# Fitting a helical minibinder to a DUF1905 protein

A surface that mixes exposed strands, loops and helices poses an awkward chemical problem. Its greasy patches lie beside charged and polar groups, and any of those groups that a binder buries gives up its hydrogen bonds to water. That was the situation with this target, a DUF1905 domain-containing protein from Bacteroidota, whose sequence here may be just one domain. All the structures and outcomes below were computed, and none was measured.

The target sequence: MTHHFKAKIYKIGINWAVDVPASIVQEMIPEKGYIRIKGQINGFEFIQTLVPVKNAPYRLFVNLIMMKGGKTALGETAAFTIAQNHTIVEQIYPMPAILDQELTKHQLHDQFNLLSASRRKDVFKYLSYLKTEETIKKNIDKLMVQLHNKDKNARIP

The starting binder, 63 residues long: MMTIREILDEMDDAYQEGDYERVDELEEQLKEKMGDPELAYQLKIAIMNNMEAFYQEYKKRVQ

The starting design could not be placed on the target with confidence. Each variant was compared with the baseline, meaning the best design up to that point.

## Binder helices 1 and 3

The D13I variant was predicted to bind more strongly. With D13 in binder helix 1 there had been no reliable pose, whereas I13 settled against the target's Y129. Isoleucine can cover an aromatic ring without the cost of stripping water from a carboxylate, which may have helped in this background. This variant became the baseline.

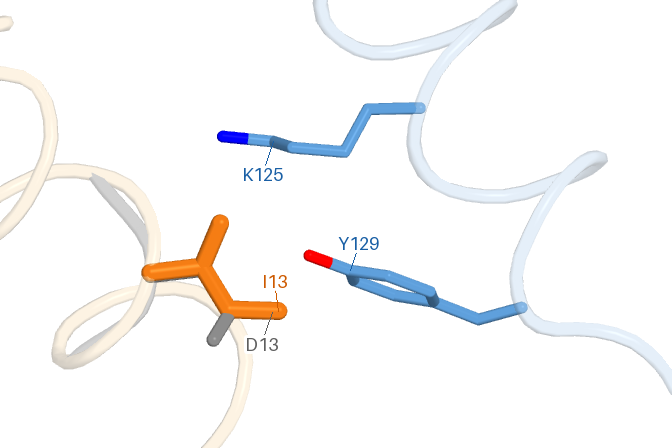
D13I near target K125 and Y129, with the old binder laid onto the new pose, the old side chain gray, the new one orange and target residues blue. Throughout, dashed lines are the polar contacts of just the one model drawn; the description keeps to bonds found in a majority of the models.

With M48Q engineered into the binder, the target was expected to find it a looser partner. M48, in helix 3, had rested on target Y34 and T49, and with glutamine the complex no longer had a convincing pose. The two side chains have similar reach, so the likely trouble was a polar amide where a flexible, nonpolar thioether had been. M48 stayed.

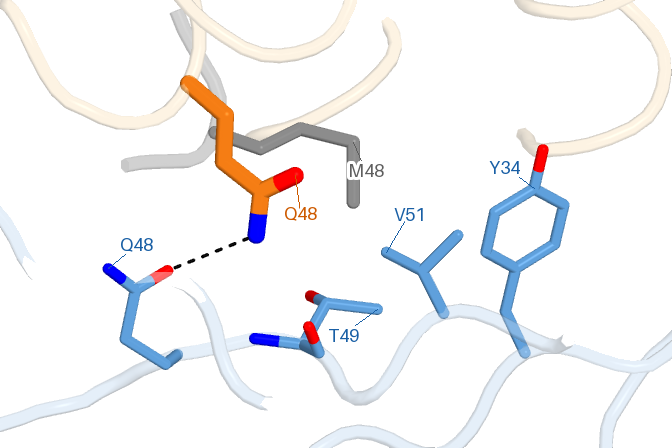
M48Q with target Y34, Q48, T49 and V51.

In a word, the prediction for E17Q was neutral. E17 in helix 1 had formed salt bridges with target K121 and K125, while the uncharged glutamine only grazed target V89 and Q91. Exposed ion pairs compete with water and often yield little net energy, which could explain why these were not missed. The baseline kept E17.

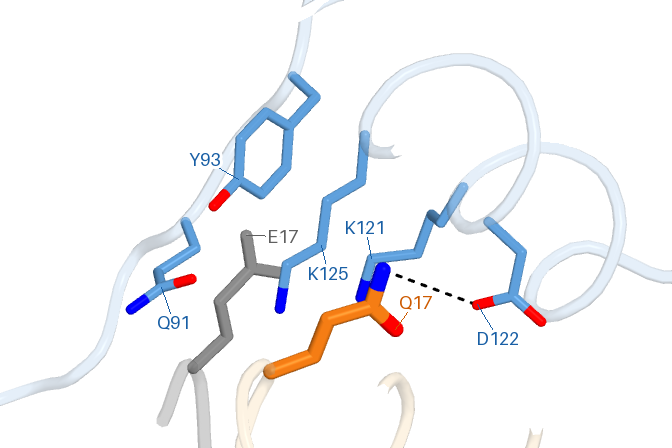
E17Q among target Q91, Y93, K121, D122 and K125.

The Q42D variant bound more strongly in the prediction. Q42 in helix 3 had hydrogen-bonded to target N15 and the backbone of I14, and had also leaned on I14. The shorter aspartate kept only the packing against I14. Losing hydrogen bonds does not account for a gain, so the contacts left this one unexplained. D42 was carried forward.

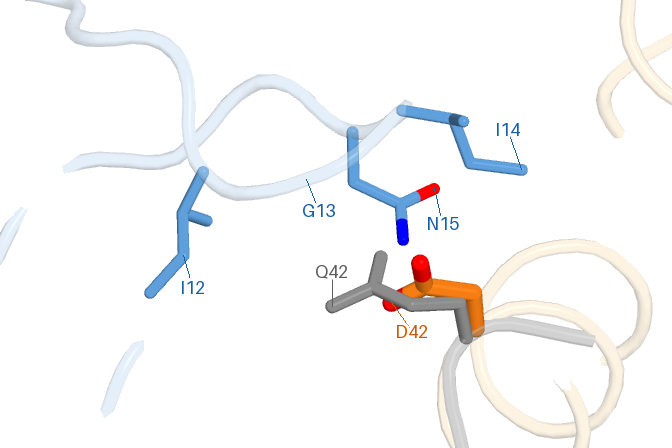
Q42D beside target I12, G13, I14 and N15.

## The surfaces around target Y34 and N15

Given Y20F/M51R, the target was predicted to find the binder a tighter partner. In helix 2, Y20 had lain against target E31, Y34 and R36, and phenylalanine kept those neighbors while adding K32 and T49. In the loop after helix 3, M51 had only brushed target I14 and N15, whereas R51 hydrogen-bonded to N15 and the I14 backbone. Elsewhere, binder N49 lost its packing against target N63. Either edit could have supplied the gain, and both entered the baseline.

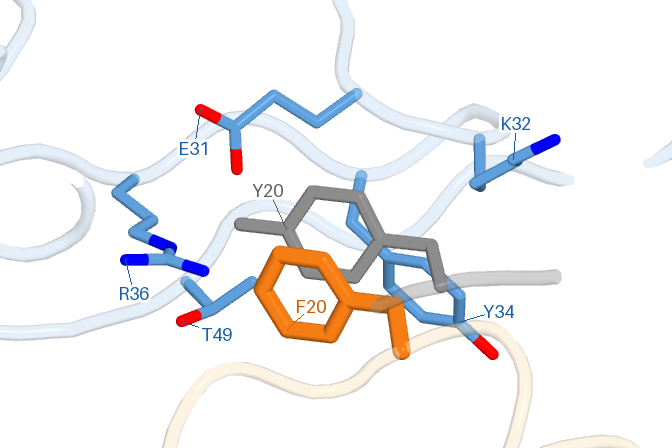
Y20F against target E31, K32, Y34, R36 and T49.

For N49K, the short verdict from the modelling was much worse. N49 in helix 3 had touched target F61 and hydrogen-bonded to Q48 and the V62 backbone, with a backbone hydrogen bond to N63 as well. Lysine reached across to target N15, packed there and against F61 and N63, and made backbone hydrogen bonds with Q48 and N63, but the whole pose moved. My reading is that a long, charged side chain could not fit this close to the target without displacing the binder. The edit was dropped.

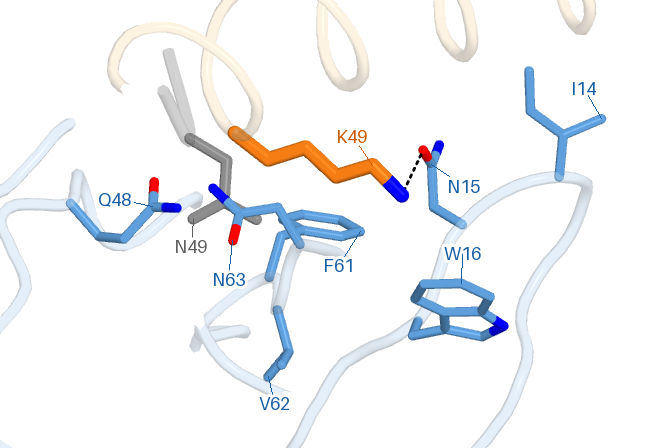
N49K near target N15, Q48, F61, V62 and N63, with the old binder laid onto the new pose.

The F54Y variant was computed to bind less strongly. F54 in helix 4 had packed against target I14, and tyrosine made no lasting contact with the target. The added hydroxyl needs room and a polar partner, and an isoleucine side chain offers no such partner, so the ring may have been drawn away. F54 was retained.

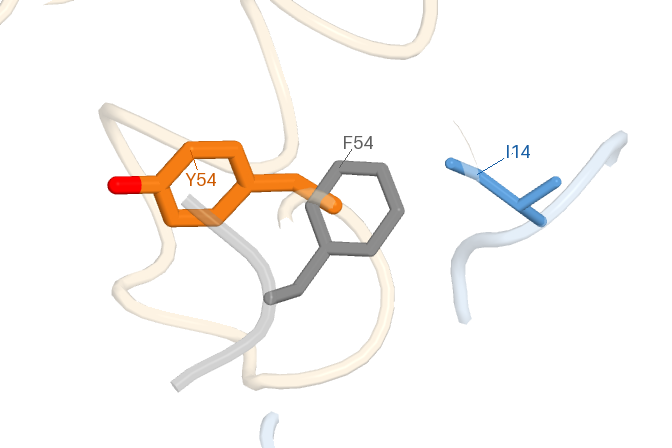
F54Y next to target I14.

Building in K44R gave the target a far looser partner, according to the prediction. K44 in helix 3 had hydrogen-bonded to target Y34, and with arginine no dependable pose emerged. Since the positive charge was conserved, the problem was presumably shape or hydrogen-bond geometry: a broad, flat guanidinium is quite unlike lysine's compact amine. The lysine stayed.

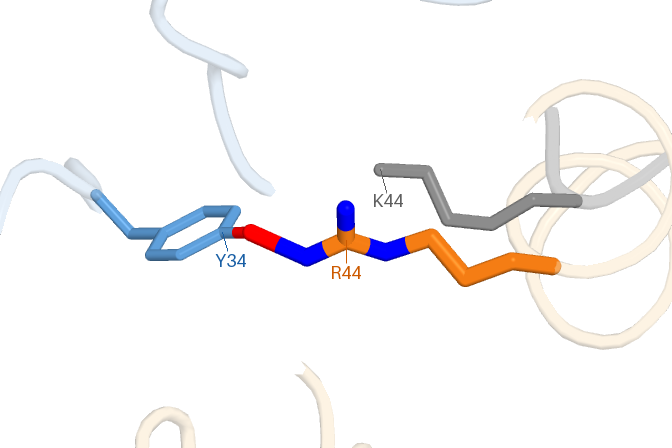
K44R next to target Y34.

Summed up briefly, F20D was predicted to be much worse. The phenylalanine had spread across target E31, K32, Y34, R36 and T49. Aspartate exchanged all of that for a salt bridge with R36, and the binder shifted. The long stems of charged residues can form a good nonpolar seat for a ring, and pairing with one of their tips apparently could not replace that coverage. F20 remained.

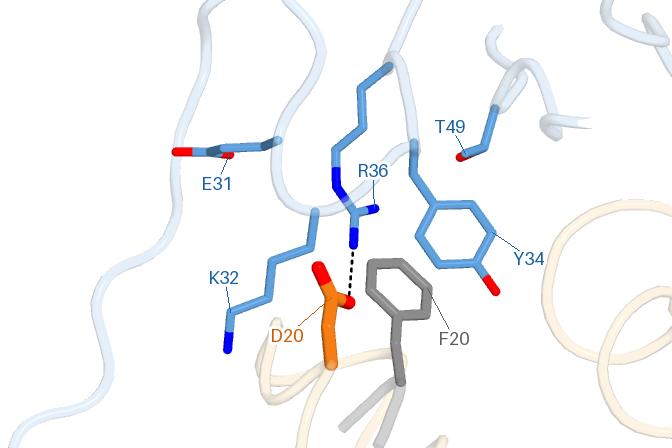
F20D with target E31, K32, Y34, R36 and T49.

## The end of helix 3 and the flanking helices

The N50G variant was expected to bind more strongly. N50, in the loop following helix 3, had made only glancing contact with target N63 and I65, and glycine made no steady contact at all. Farther off, binder E17 gained a hydrogen bond to target Y93 and packing against Y93 and K121. Glycine allows backbone angles that suit the end of a helix, so it may have eased the turn and let the binder settle. G50 joined the baseline.

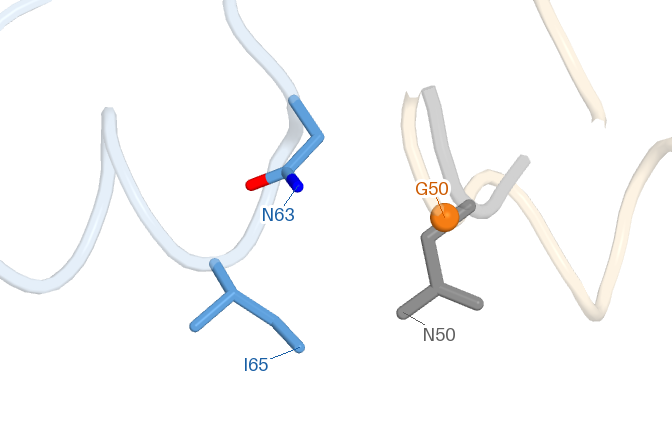
N50G near target N63 and I65.

With F20L/K44I installed, the target was predicted to find the binder a much looser partner. The pair removed both the ring that covered the patch around target Y34 and the amine that hydrogen-bonded to that tyrosine, and the complex lost any well-defined pose. Leucine lacks a flat face and isoleucine has no side-chain donor, so either could have been responsible. Neither was kept.

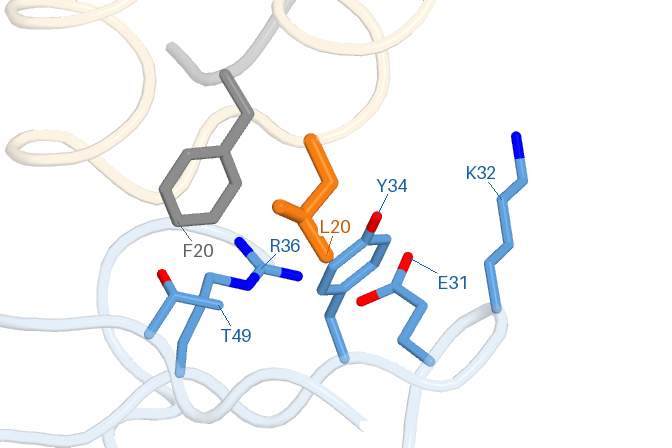
F20L with target E31, K32, Y34, R36 and T49.

The one-word forecast for Q16A was worse. Q16 in helix 1 had just skimmed target V89, and alanine had no persistent target contact. So faint a touch hardly explains the decline, and the cause remained unclear. Q16 stayed in place.

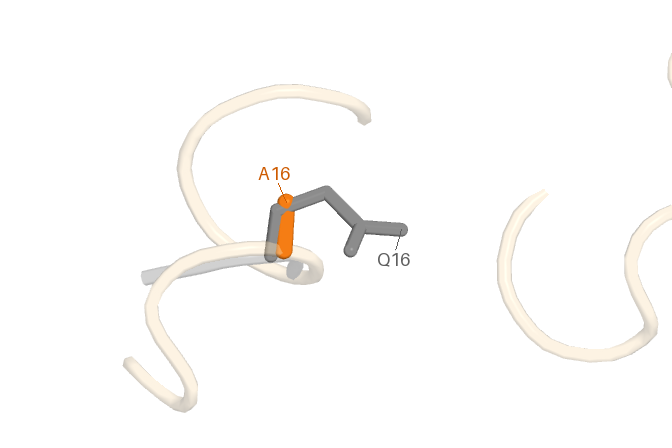
Q16A, with no target residue close enough to be drawn.

The N49S variant came out as a stronger binder in the prediction. Asparagine had packed against target F61 and N63 and hydrogen-bonded to Q48, N63 and the V62 backbone. Serine made only backbone hydrogen bonds, with Q48 and N63, and binder E17 stopped packing on target K121. Taken with the lysine result, this suggested a cramped spot where a small side chain let the backbone approach well. S49 was adopted.

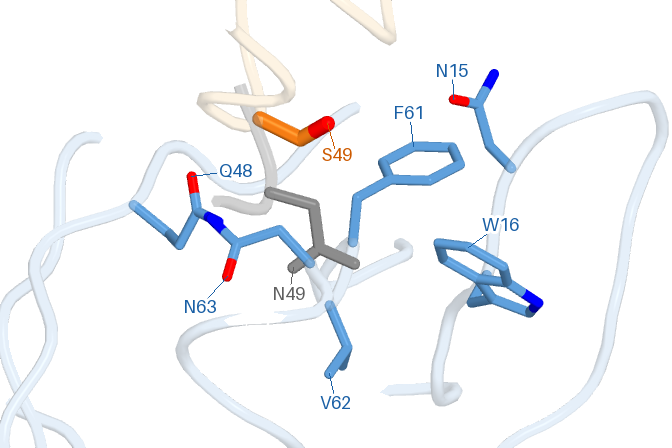
N49S among target N15, W16, Q48, F61, V62 and N63.

Once I13D/Y55M was introduced, the target was expected to find the binder a tighter partner. I13 had packed against target Y126 and Y129, while the restored aspartate sat near target D122, a like charge. Position 55 in helix 4 had no steady target contact as either tyrosine or methionine. The pose shifted, and binder E17 lost its salt bridge and packing with target K125. These contacts did not explain the gain, and neither edit could be credited alone, but the isoleucine that had helped at the outset was evidently dispensable by now. Both edits were carried forward.

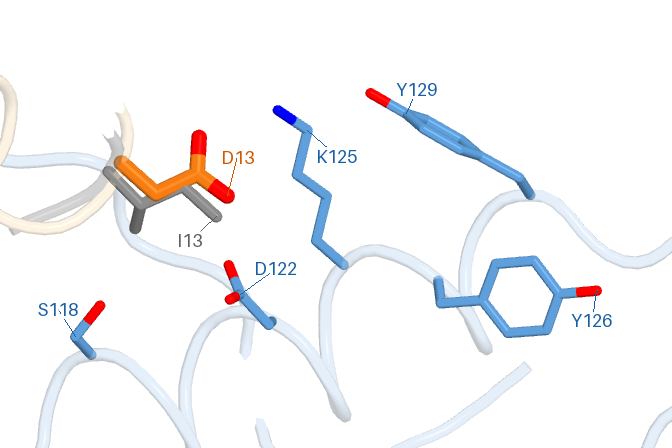
I13D near target S118, D122, K125, Y126 and Y129.

## Polar contacts at binder positions 17, 49 and 51

If I had to give the prediction for E17A in a word, it would be neutral. E17 now lay against target S118 and K121 and formed a salt bridge with the lysine. Alanine gave this up for a slight touch on target V89. As with glutamine earlier, the ion pair seemed to contribute little, and the baseline did not change.

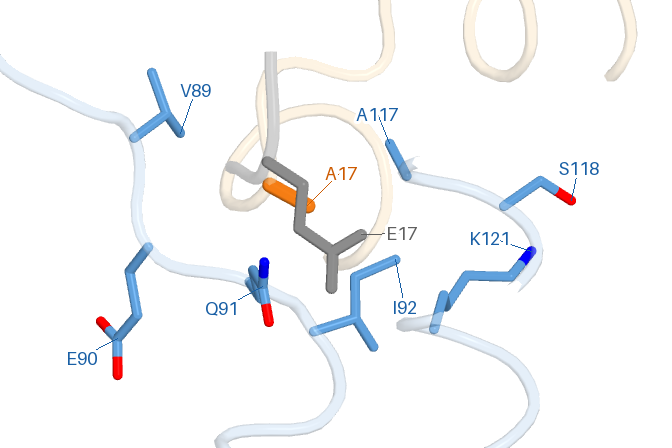
E17A with target V89, Q91, A117, S118 and K121.

The E17Q/R51A variant was predicted to bind about as strongly as the baseline. Glutamine lost the contacts with target S118 and K121. Alanine lost the arginine's hydrogen bonds to target N15 and the I14 backbone, along with its packing on W16. Neither new residue held a steady target contact, so unless the edits offset each other, both original side chains were expendable. The baseline kept E17 and R51.

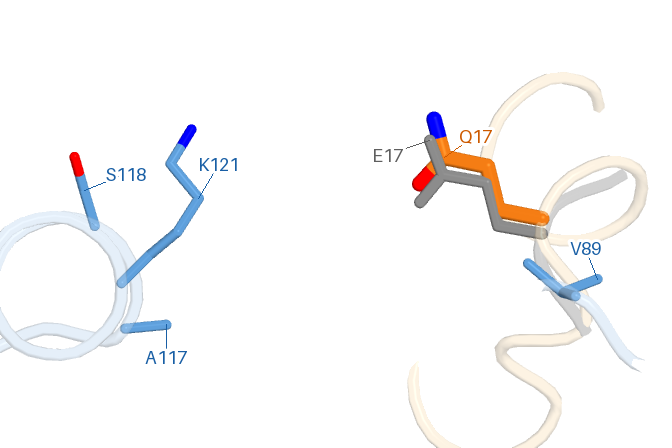
E17Q near target V89, A117, S118 and K121.

With S49N put back, the modelled binder became a looser partner for the target. Serine had made only its backbone hydrogen bonds with target Q48 and N63. Asparagine recovered its packing on target F61 and N63 and its hydrogen bond to the V62 backbone, yet the pose shifted. This reversal supported the inference that fit mattered more here than extra contacts. S49 stayed.

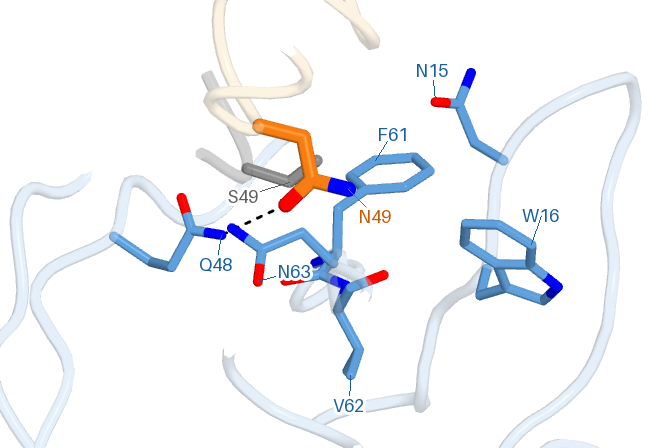
S49N among target N15, W16, Q48, F61, V62 and N63.

For E17Q alone on this baseline, the computed verdict was neutral. Glutamine traded the contacts with target S118 and K121 for a hydrogen bond and packing with target Y93. The position appeared indifferent to which partner it found, and the result made it less likely that E17Q had masked a real loss from R51A. E17 was retained.

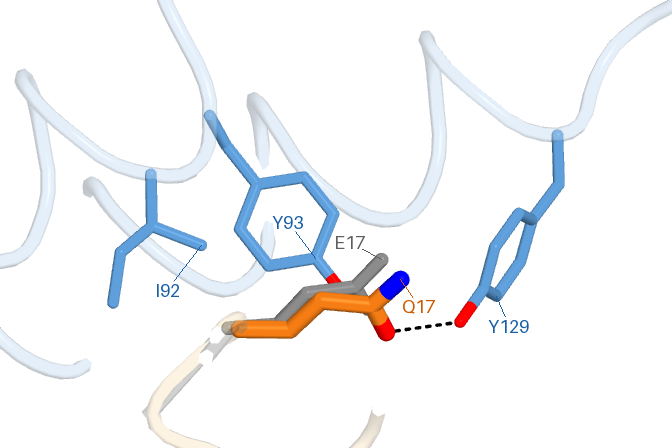
E17Q near target I92, Y93 and Y129, with the old binder laid onto the new pose.

## What this target wants

The best design overall was the baseline established by I13D/Y55M. It differed from the start by Y20F/Q42D/N49S/N50G/M51R/Y55M, had a confidently predicted interface, and was expected to bind far better.

The final binder sequence: MMTIREILDEMDDAYQEGDFERVDELEEQLKEKMGDPELAYDLKIAIMSGREAFMQEYKKRVQ

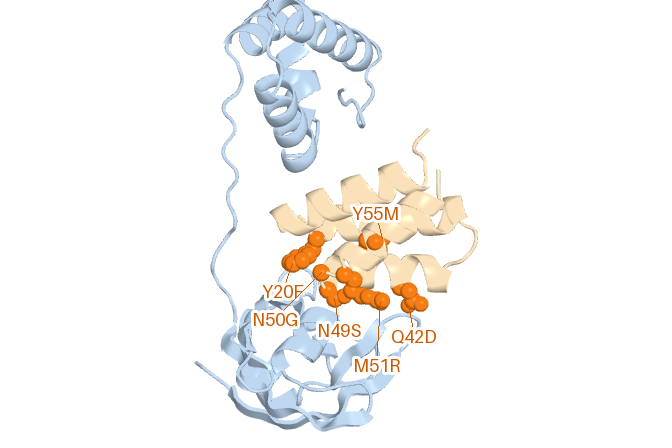
The final complex, with the target pale blue, the binder pale orange and side chains that differ from the start shown as orange spheres.

The predictions favored a binder that covered the patch around target Y34 and T49, using an aromatic ring at position 20, nonpolar methionine at 48 and lysine at 44 to hydrogen-bond with the tyrosine. Binder Y15 and D24 also contacted that patch, and I45 lay against target N15, V51 and F61, although none of these was varied. Beside target I14, the preference was for phenylalanine at 54 and aspartate at 42. Near target Q48 and N63, it was for small residues, serine at 49 and glycine at 50.

The models argued against aspartate at binder position 20, glutamine at 48, arginine at 44, tyrosine at 54, alanine at 16, and asparagine or especially lysine at 49. The salt bridge from position 17, and probably the hydrogen bonds from 51, were optional, while position 13 seemed to depend on its background. Overall, the predictions favored well-placed nonpolar packing and a close backbone fit over additional polar contacts.